# Interface edits in a nanobody modelled against a DUF6596 domain-containing protein

Target, a DUF6596 domain-containing protein from Mycobacteriaceae: MPGNRDAHALSALVLLHDSRRRTRVDESGALIPLDEQDRSHWDRGRIARGLEQLRLADGAPGTYLPQAVIAALHATAPTWRRTDWGTICLAYDQLAALTDSPVVRANRALAVGFRDGFPAGLAALDEVADDPRLARTNAVAPIRADLLRRAGRLREARRWYRIALEGEVAGSEPARAFLRRRLVECTLETPNGQL

Starting binder, a nanobody: QVQLVESGGGLVQAGGSLRLSCAASGIGESPYRMGWYRQAPGKERELVAGIISFINYKYYADSVKGRFTISRDNAKNTVYLQMNSLKPEDTAVYYCAARGSPPSDEYYWGQGTQVTVSS

Structure prediction before any mutation:
Amino acid sequence: MPGNRDAHALSALVLLHDSRRRTRVDESGALIPLDEQDRSHWDRGRIARGLEQLRLADGAPGTYLPQAVIAALHATAPTWRRTDWGTICLAYDQLAALTDSPVVRANRALAVGFRDGFPAGLAALDEVADDPRLARTNAVAPIRADLLRRAGRLREARRWYRIALEGEVAGSEPARAFLRRRLVECTLETPNGQL
Amino acid sequence: QVQLVESGGGLVQAGGSLRLSCAASGIGESPYRMGWYRQAPGKERELVAGIISFINYKYYADSVKGRFTISRDNAKNTVYLQMNSLKPEDTAVYYCAARGSPPSDEYYWGQGTQVTVSS
């Protein structure tokens, strides 16, 4: 039954996200980005249960299935370097088609950066950055900053981290603490520390 | 020794159907990914459809969505491509591929099977 498959996809998503609860924030309360988390502390029991739920979700028609697939591809990668970015991009394409969401397309741009190189990720972000629905969210600024930082464009990244901190309408304190850390890191890595 | 054996290709009129199959042997375990690519003369090989085995996730090229369906026989390491509403533009050599988990670059390819769609 279609409703049952969507429930399995949601259960998979919840289990896979919850598997990382012990590694979400550092001792100062700041978010730990996924590429910095210690994967040996992820809850393998919850991952296994999430994967079983995902197999039961085959053909689920809603938005939970592609989200759970993205979570599963991260959870099953042995290291950050072994992440299947190609399949993650395909799952984002499915999610974007179901939602017509510029936020989903903005998050996809980060995955494109890992798949094809960070200039390609920045180009993908530019295709959606002017959507007026994004003016009411702070989704673009931190994604642009991260892509710029990874591309080595640190002065530009610093500017966009500052924009993310100043323009955020509703952000969690762990996310804000993380962004402050990134801003400081980009300042210290710039030869003279000026914008 | 890893082998991928395609079958089911042939000549068909536009609007018709074909079912391709690909049996994998010599792998020992189910591959992380199996799928179908195609190559028309003078063009680059392109993705048609694929499946991520451990979660049964299926994906398709935009040009074939709604017309082609990939499926897997869980017992046999065999994938199928049901091709409906075929168009002359679908004419190509179709290749089965299998791949290990990233960052593995190890691809296994079949020899290919010709699909020809006449107008």
């Amino acid at each position: 039954m279609p409703g049952n498959r969507d429930a399995h996809a949601l259960s998979a998503l919840v289990l896979l996200h919850d598997s990382r609860r012990r590694t979400r924030v550092d001792e100062s309360g700041a978010l730990i980005p996924l590429d910095e988390q210690d994967r040996s502390h992820w809850d393998r029991g919850r991952i296994a249960r999430g994967l079983e739920q995902l197999r039961l979700a085959d053909g689920a028609p809603g938005t939970y299935l592609p989200q759970a697939v993205i979570a599963a591809l991260h959870a099953t990668a042995p290291t950050w370097r072994r992440t299947d970015w190609g399949t993650i991009c395909l799952a984002y394409d499915q999610l974007a088609a179901l939602t017509d969401s510029p936020v989903v397309r903005a998050n996809r741009a980060l995955a494109v950066g890992f798949r094809d190189g960070f200039p390609a990720g920045l180009a993908a972000l530019d295709e959606v950055a002017d959507d007026p629905r994004l003016a009411r969210t702070n989704a673009v600024a931190p994604i642009r900053a991260d892509l710029l930082r990874r591309a080595g464009r640190l002065r530009e990244a610093r500017r966009w981290y500052r924009i993310a901190l100043e323009g955020e309408v509703a952000g969690s304190e762990p996310a804000r603490a993380f962004l402050r850390r990134r801003l400081v890191e980009c300042t210290l890595e710039t030869p003279n520390g000026q914008l | 020794q890893v082998q991928l054996v395609e079958s089911g290709g042939g000549l068909v009129q536009a609007g018709g159907s074909l079912r391709l199959s690909c049996a994998a042997s010599g792998i020992g375990e189910s591959p992380y990914r199996m799928g179908w690519y195609r190559q028309a003369p003078g063009k680059e090989r392109e993705l048609v459809a694929g499946i991520i085995s451990f979660i049964n996730y299926k994906y398709y090229a935009d040009s074939v969505k709604g017309r082609f369906t990939i499926s897997r026989d869980n017992a046999k390491n065999t994938v199928y491509l049901q091709m409906n509403s075929l168009k002359p533009e679908d004419t190509a050599v179709y290749y089965c591929a299998a791949r290990g988990s990233p960052p593995s670059d190890e691809y296994y390819w079949g020899q290919g099977t010709q699909v020809t769609v006449s107008s």

The site combined a largely nonpolar helical surface with loops bearing target Asp58, Arg82 and Asp84. The binder's CDR2 loop initially covered the helices, while CDR1 and CDR3 converged on target Asp84. Numbering is sequential along each chain, not by antibody convention. All structures and binding outcomes here came from computation rather than experiment.

## Trial 1

The p.Tyr32Lys + p.Pro102Arg mutant was predicted to be strongly affinity-reducing. Binder Tyr32 (CDR1) and Pro102 (CDR3) had rested against target Asp84, with Tyr32 also hydrogen-bonding to it. Although positive charges might seem suited to an aspartate, the variant could not be reliably placed on the target. The starting design remained the current lead.

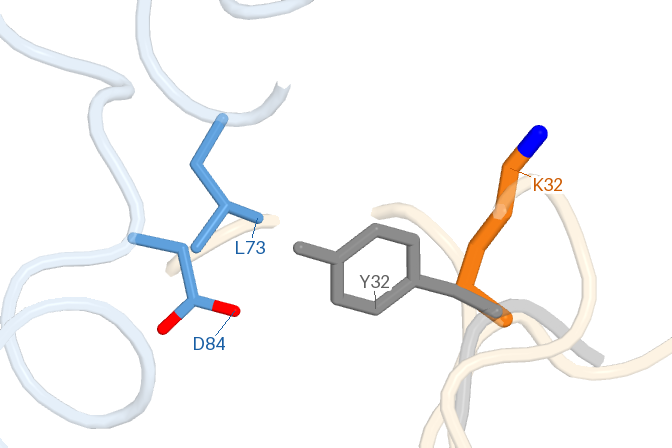
Binder p.Tyr32Lys with target Leu73 and Asp84; close-ups show old side chains in gray, new ones in orange and target residues in blue. Throughout, dashed lines are the polar contacts of just the one model drawn; the text follows the consensus of the predictions, so the two can differ.

## Trial 2

The sequence containing p.Pro102Leu + p.Pro103Glu was predicted to bind far more tightly and became the current lead. These CDR3 prolines had lain against target Asp84 and Arg82, respectively. Both replacements contacted target Pro78, and Glu103 formed a backbone hydrogen bond with target Arg82. Removing the rigid prolines may have let the loop settle better, although neither edit was tested alone.

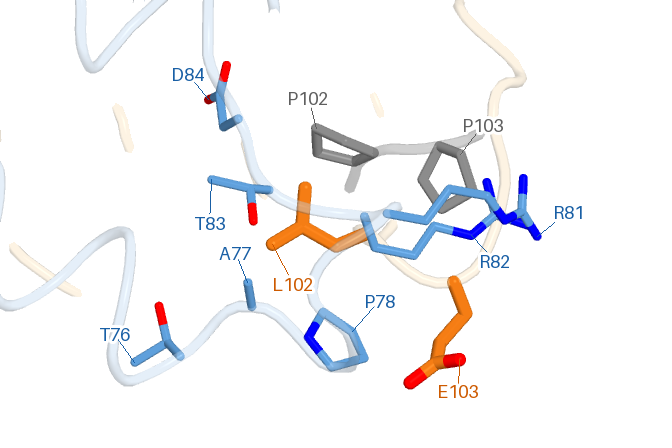
Binder p.Pro102Leu + p.Pro103Glu with target Pro78, Arg82 and Asp84.

## Trial 3

Compared with the current lead, p.Arg33Lys + p.Ser104Thr produced tighter predicted binding, and both edits were retained. In CDR1, Lys33 reproduced arginine's salt bridge to target Asp84 and hydrogen bond to target Thr87. CDR3 residue 104 only grazed target Arg82 in either form. These contacts did not explain the gain.

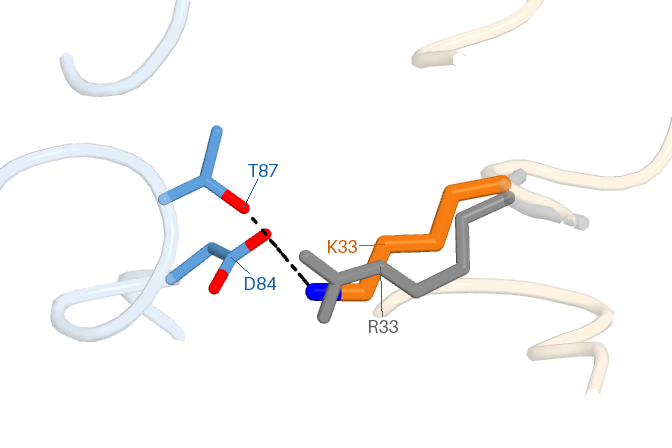
Binder p.Arg33Lys with target Asp84 and Thr87.

## Trial 4

The p.Lys33Asn + p.Tyr59Lys mutant was computationally classified as strongly affinity-reducing. Binder Lys33 had bonded with target Asp84 and Thr87, and CDR2 Tyr59 had covered target Leu90. No dependable arrangement emerged for the variant. Removing the salt-bridging charge, placing a charge beside leucine, or both could have been responsible.

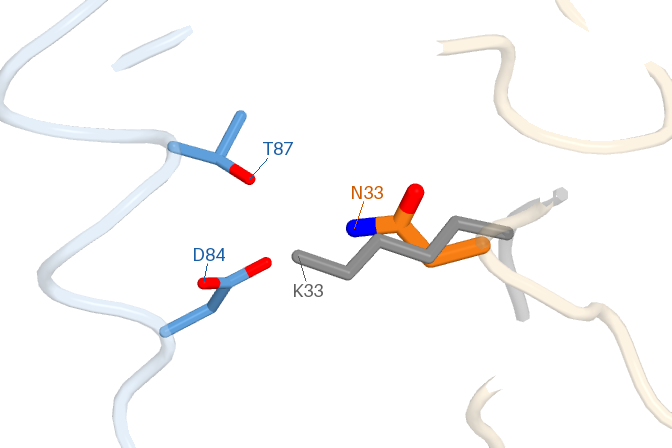
Binder p.Lys33Asn, overlaid on the earlier design's pose, with target Asp84 and Thr87.

## Trial 5

The sequence containing p.Tyr57Trp bound more tightly in the model and became the current lead. CDR2 Tyr57 had contacted target Val69, Thr87 and Ala91 and hydrogen-bonded to Gln94. Tryptophan preserved these interactions and extended the packing to target Leu65, Leu90 and Gln94, while binder Lys58 gained a backbone hydrogen bond to that glutamine. The larger ring probably filled this mostly nonpolar helical surface more completely.

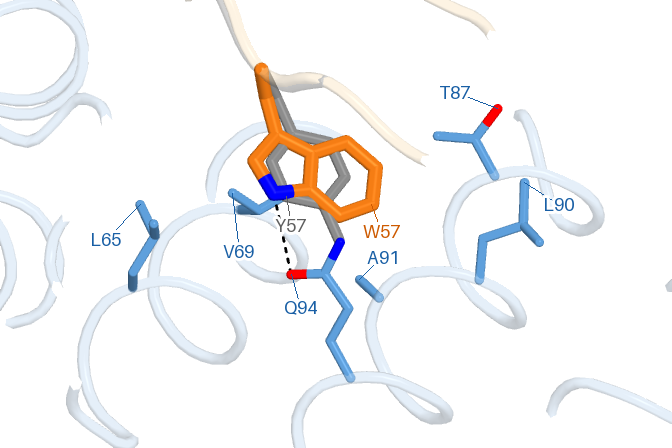
Binder p.Tyr57Trp with target Leu65, Val69, Thr87, Leu90, Ala91 and Gln94.

## Trial 6

Relative to the current lead, p.Phe54Pro + p.Tyr59Asp produced far looser predicted binding. In CDR2, Phe54 had rested on target Leu51 and Thr76, and Tyr59 on target Leu90; their replacements scarcely reached these partners. Binder framework residue Leu47 also lost contact with target Leu90. Stripping aromatic cover from the leucines plausibly caused the decline.

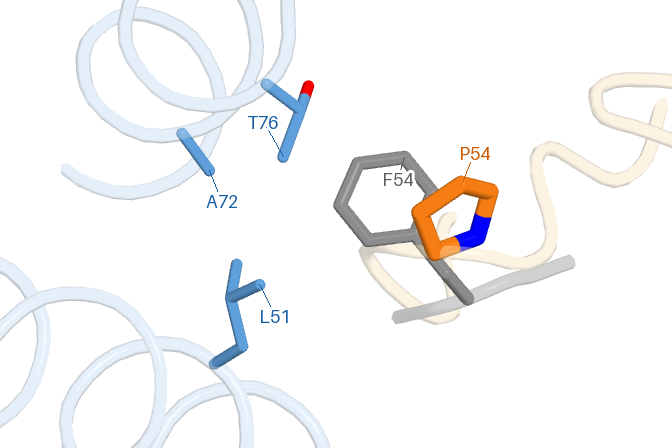
Binder p.Phe54Pro with target Leu51, Ala72 and Thr76.

## Trial 7

The p.Glu29Gly + p.Lys33Arg mutant was predicted to be affinity-reducing. CDR1 residue 29 had no persistent target contact before or after, and Arg33 kept lysine's bonds to target Asp84 and Thr87. Elsewhere, binder Trp57 and Lys58 lost their hydrogen bonds to target Gln94. Like trial 3, this suggested a preference for lysine, but both comparisons included a second edit.

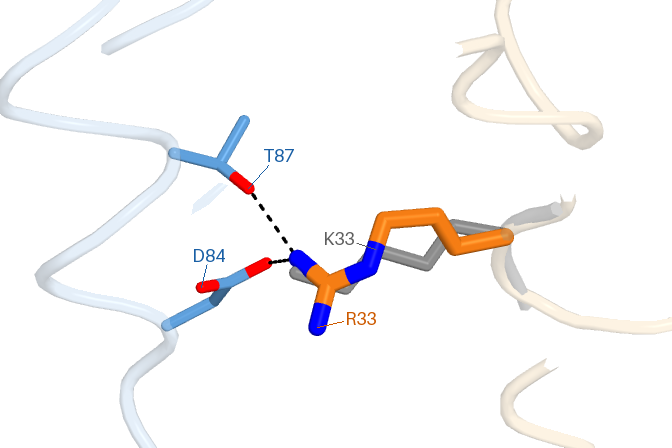
Binder p.Lys33Arg with target Asp84 and Thr87.

## Trial 8

The sequence containing p.Tyr32Phe + p.Leu102Phe was predicted to bind far more loosely. Lacking tyrosine's hydroxyl, binder Phe32 lost the hydrogen bond to target Asp84 and only brushed that residue and Leu73. Binder Phe102 maintained leucine's contact with target Pro78, but binder Glu103 lost its own, and the salt bridge from binder Asp105 to target Arg82 disappeared. Either loop could have contributed.

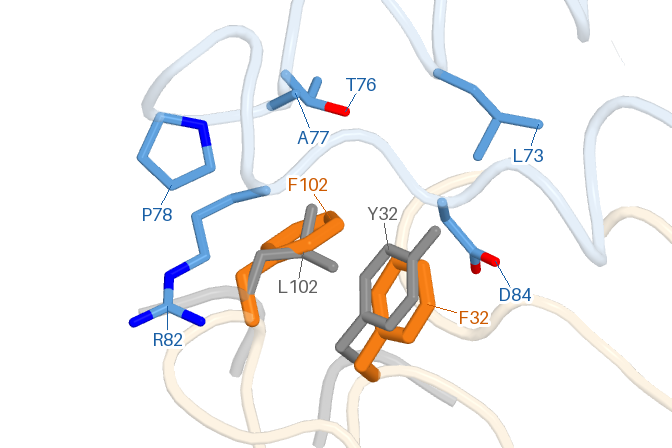
Binder p.Tyr32Phe + p.Leu102Phe with target Leu73, Pro78, Arg82 and Asp84.

## Trial 9

Against the current lead, p.Ile52Phe + p.Leu102Gln produced far looser computed binding. CDR2 residue 52 still contacted target Thr87, while binder Gln102 stayed on target Pro78 and added hydrogen bonds to Thr76 and Arg82. However, binder Phe54 left target Leu51, and binder Asn56 exchanged its hydrogen bond to target Asp58 for one to the Arg55 backbone. The bulkier Phe52 may have displaced CDR2.

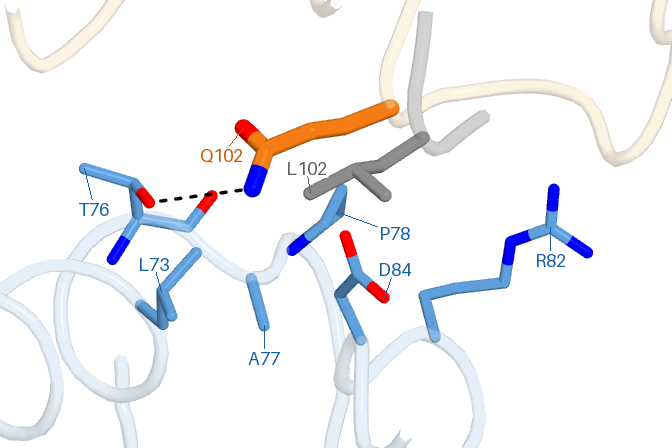
Binder p.Leu102Gln with target Thr76, Pro78 and Arg82.

## Trial 10

The p.Tyr32Phe + p.Ile55Val mutant was modelled as strongly affinity-reducing. Binder Phe32 lay against target Leu73 instead of bonding to Asp84. In CDR2, the shorter Val55 gave up isoleucine's contacts with target Leu54 and Val69 and merely skimmed Leu65. Neighbouring binder residues 54, 56 and 58 also lost hydrogen bonds, so both polar anchoring and nonpolar fit appeared to suffer.

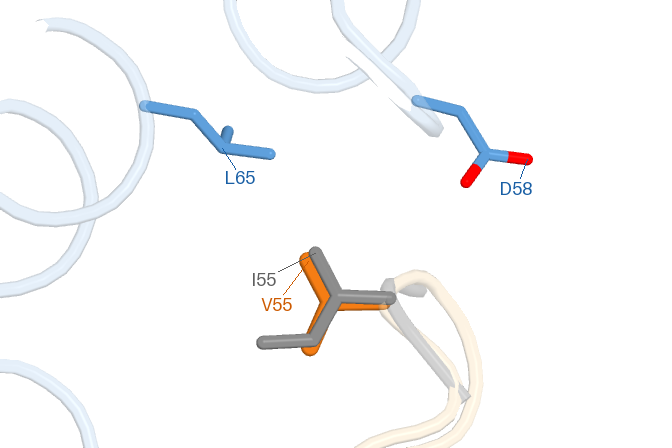
Binder p.Ile55Val, with the old binder overlaid on the new pose, beside target Asp58 and Leu65.

## Trial 11

The sequence containing p.Phe54Tyr + p.Thr104Gln was predicted to bind with essentially unchanged tightness and was not retained. Binder Tyr54 preserved phenylalanine's contacts with target Leu51, Arg55 and Thr76 and added a hydrogen bond to Thr76. Binder residue 104 remained at the fringe of target Arg82. Loss of the backbone bond between binder Lys58 and target Gln94 may have offset the addition.

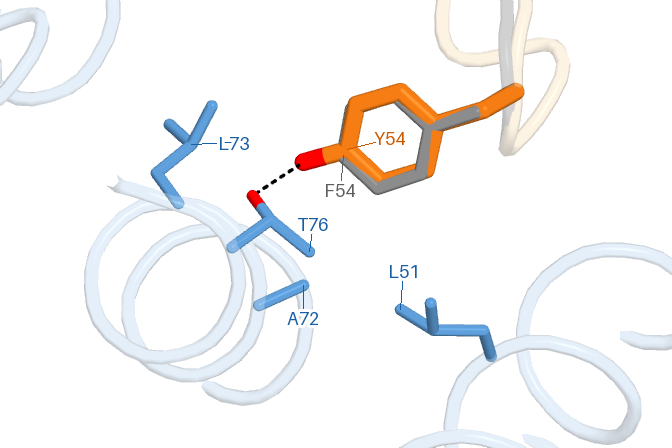
Binder p.Phe54Tyr with target Leu51, Ala72, Leu73 and Thr76.

## Trial 12

Compared with the current lead, p.Tyr32Lys + p.Leu102Tyr produced far looser predicted binding. Binder Lys32 lost tyrosine's hold on target Asp84 and found no stable partner. Binder Tyr102 reached target Thr76 and Arg82 as well as Pro78, and binder Arg99 formed a salt bridge with target Asp84. These gains apparently could not replace Tyr32 and the hydrogen bonds to target Gln94, which also disappeared.

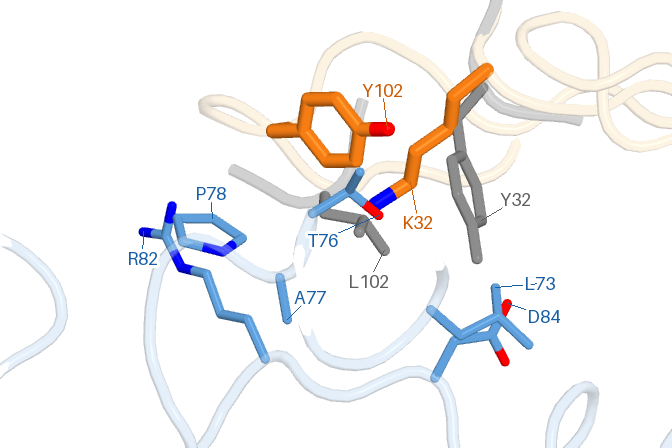
Binder p.Tyr32Lys + p.Leu102Tyr with target Thr76, Pro78, Arg82 and Asp84.

## Trial 13

The p.Tyr32Gln + p.Leu102Glu mutant was predicted to be strongly affinity-reducing. Although capable of hydrogen bonding, binder Gln32 did not reproduce tyrosine's interaction with target Asp84. Binder Glu102 made only glancing contact with target Thr76, Pro78 and Arg82, and adjacent Glu103 left Pro78. A carboxylate may have suited the nonpolar proline ring less well than leucine did.

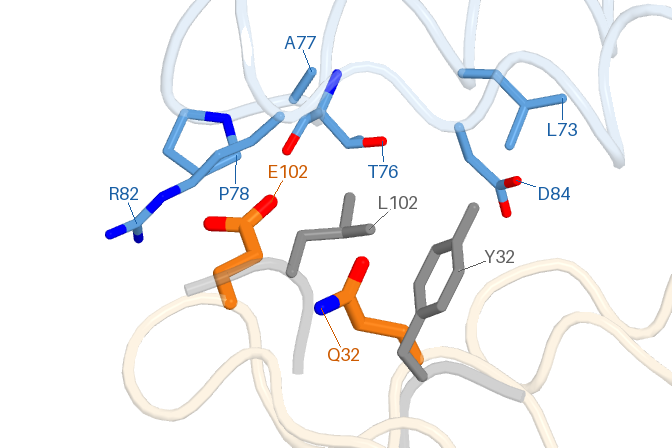
Binder p.Tyr32Gln + p.Leu102Glu with target Thr76, Pro78, Arg82 and Asp84.

## Trial 14

The sequence containing p.Leu102Met bound about as tightly as the current lead in the model and was not retained. The flexible methionine extended leucine's contact with target Pro78 to Thr76 and Ala77, and binder Arg99 gained a salt bridge to target Asp84. Either nonpolar side chain seemed adequate, and the extra contacts brought no clear benefit.

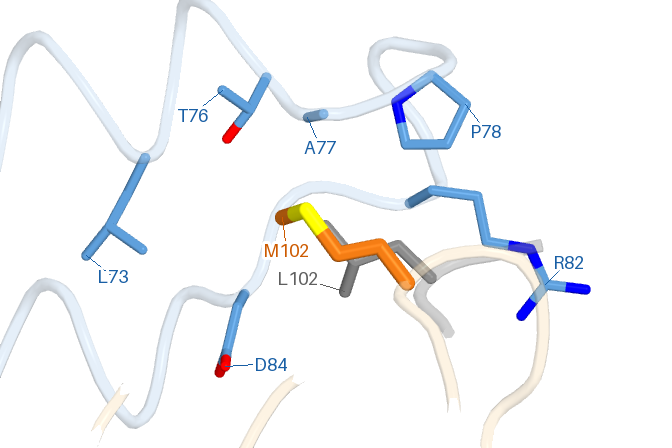
Binder p.Leu102Met with target Thr76, Ala77 and Pro78.

## Trial 15

Relative to the current lead, p.Lys58Arg produced roughly equivalent predicted binding and was not retained. This CDR2 position kept its salt bridge to target Asp58 but lost its backbone hydrogen bond to target Gln94. Either positive side chain appeared to serve, and the backbone bond seemed dispensable here.

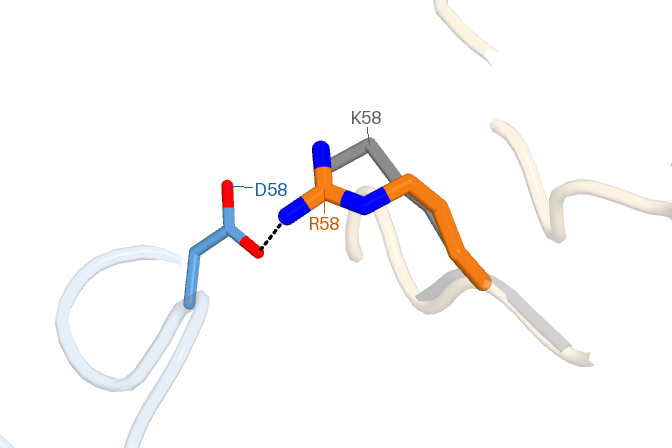
Binder p.Lys58Arg with target Asp58.

## Trial 16

The p.Leu102Trp + p.Asp105Asn mutant was computationally classified as affinity-reducing. Binder Trp102 spread beyond target Pro78 to Thr76, Ala77, Arg82 and Asp84 and added hydrogen bonds. Also in CDR3, neutral Asn105 lost aspartate's salt bridge to target Arg82, and Glu103 lost contact with target Pro78. These losses may have outweighed the broader packing.

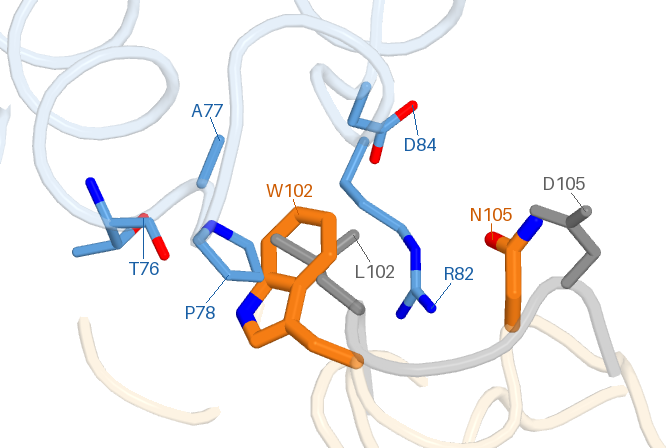
Binder p.Leu102Trp + p.Asp105Asn with target Thr76, Pro78, Arg82 and Asp84.

## Final design and target preferences

The best design carried p.Arg33Lys + p.Tyr57Trp + p.Pro102Leu + p.Pro103Glu + p.Ser104Thr, from trials 2, 3 and 5. It was predicted to bind far more tightly than the starting nanobody, through a confidently modelled interface.

Final binder: QVQLVESGGGLVQAGGSLRLSCAASGIGESPYKMGWYRQAPGKERELVAGIISFINWKYYADSVKGRFTISRDNAKNTVYLQMNSLKPEDTAVYYCAARGSLETDEYYWGQGTQVTVSS

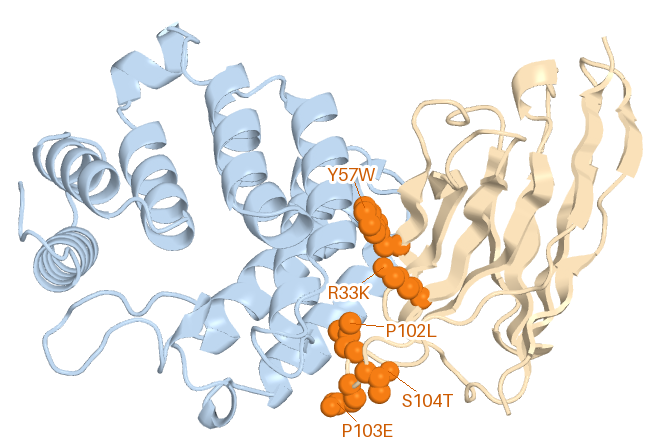
The final complex, with the target in pale blue, the binder in pale orange and side chains differing from the start as orange spheres.

On the target's helices, the predictions favored large nonpolar CDR2 side chains, most clearly tryptophan at binder position 57, the only gain traced to a single edit. Around it they favored an aromatic ring at 54, retention of Ile52, Ile55 and Tyr59, and lysine or arginine at 58 opposite target Asp58.

At target Asp84, they favored binder Tyr32 and a positive residue at 33, possibly lysine over arginine. Every variant lacking Tyr32 fared far worse, although each carried another edit. In CDR3, they favored leucine or methionine at 102 with Glu103 against target Pro78, and Asp105 opposite target Arg82.

Changes to avoid, as inferred from paired edits, were replacing binder Tyr32, neutralizing 33 or 105, shrinking or charging the nonpolar CDR2 residues, enlarging 52, and restoring both CDR3 prolines. Added contacts did not improve predicted binding when established ones were lost alongside them.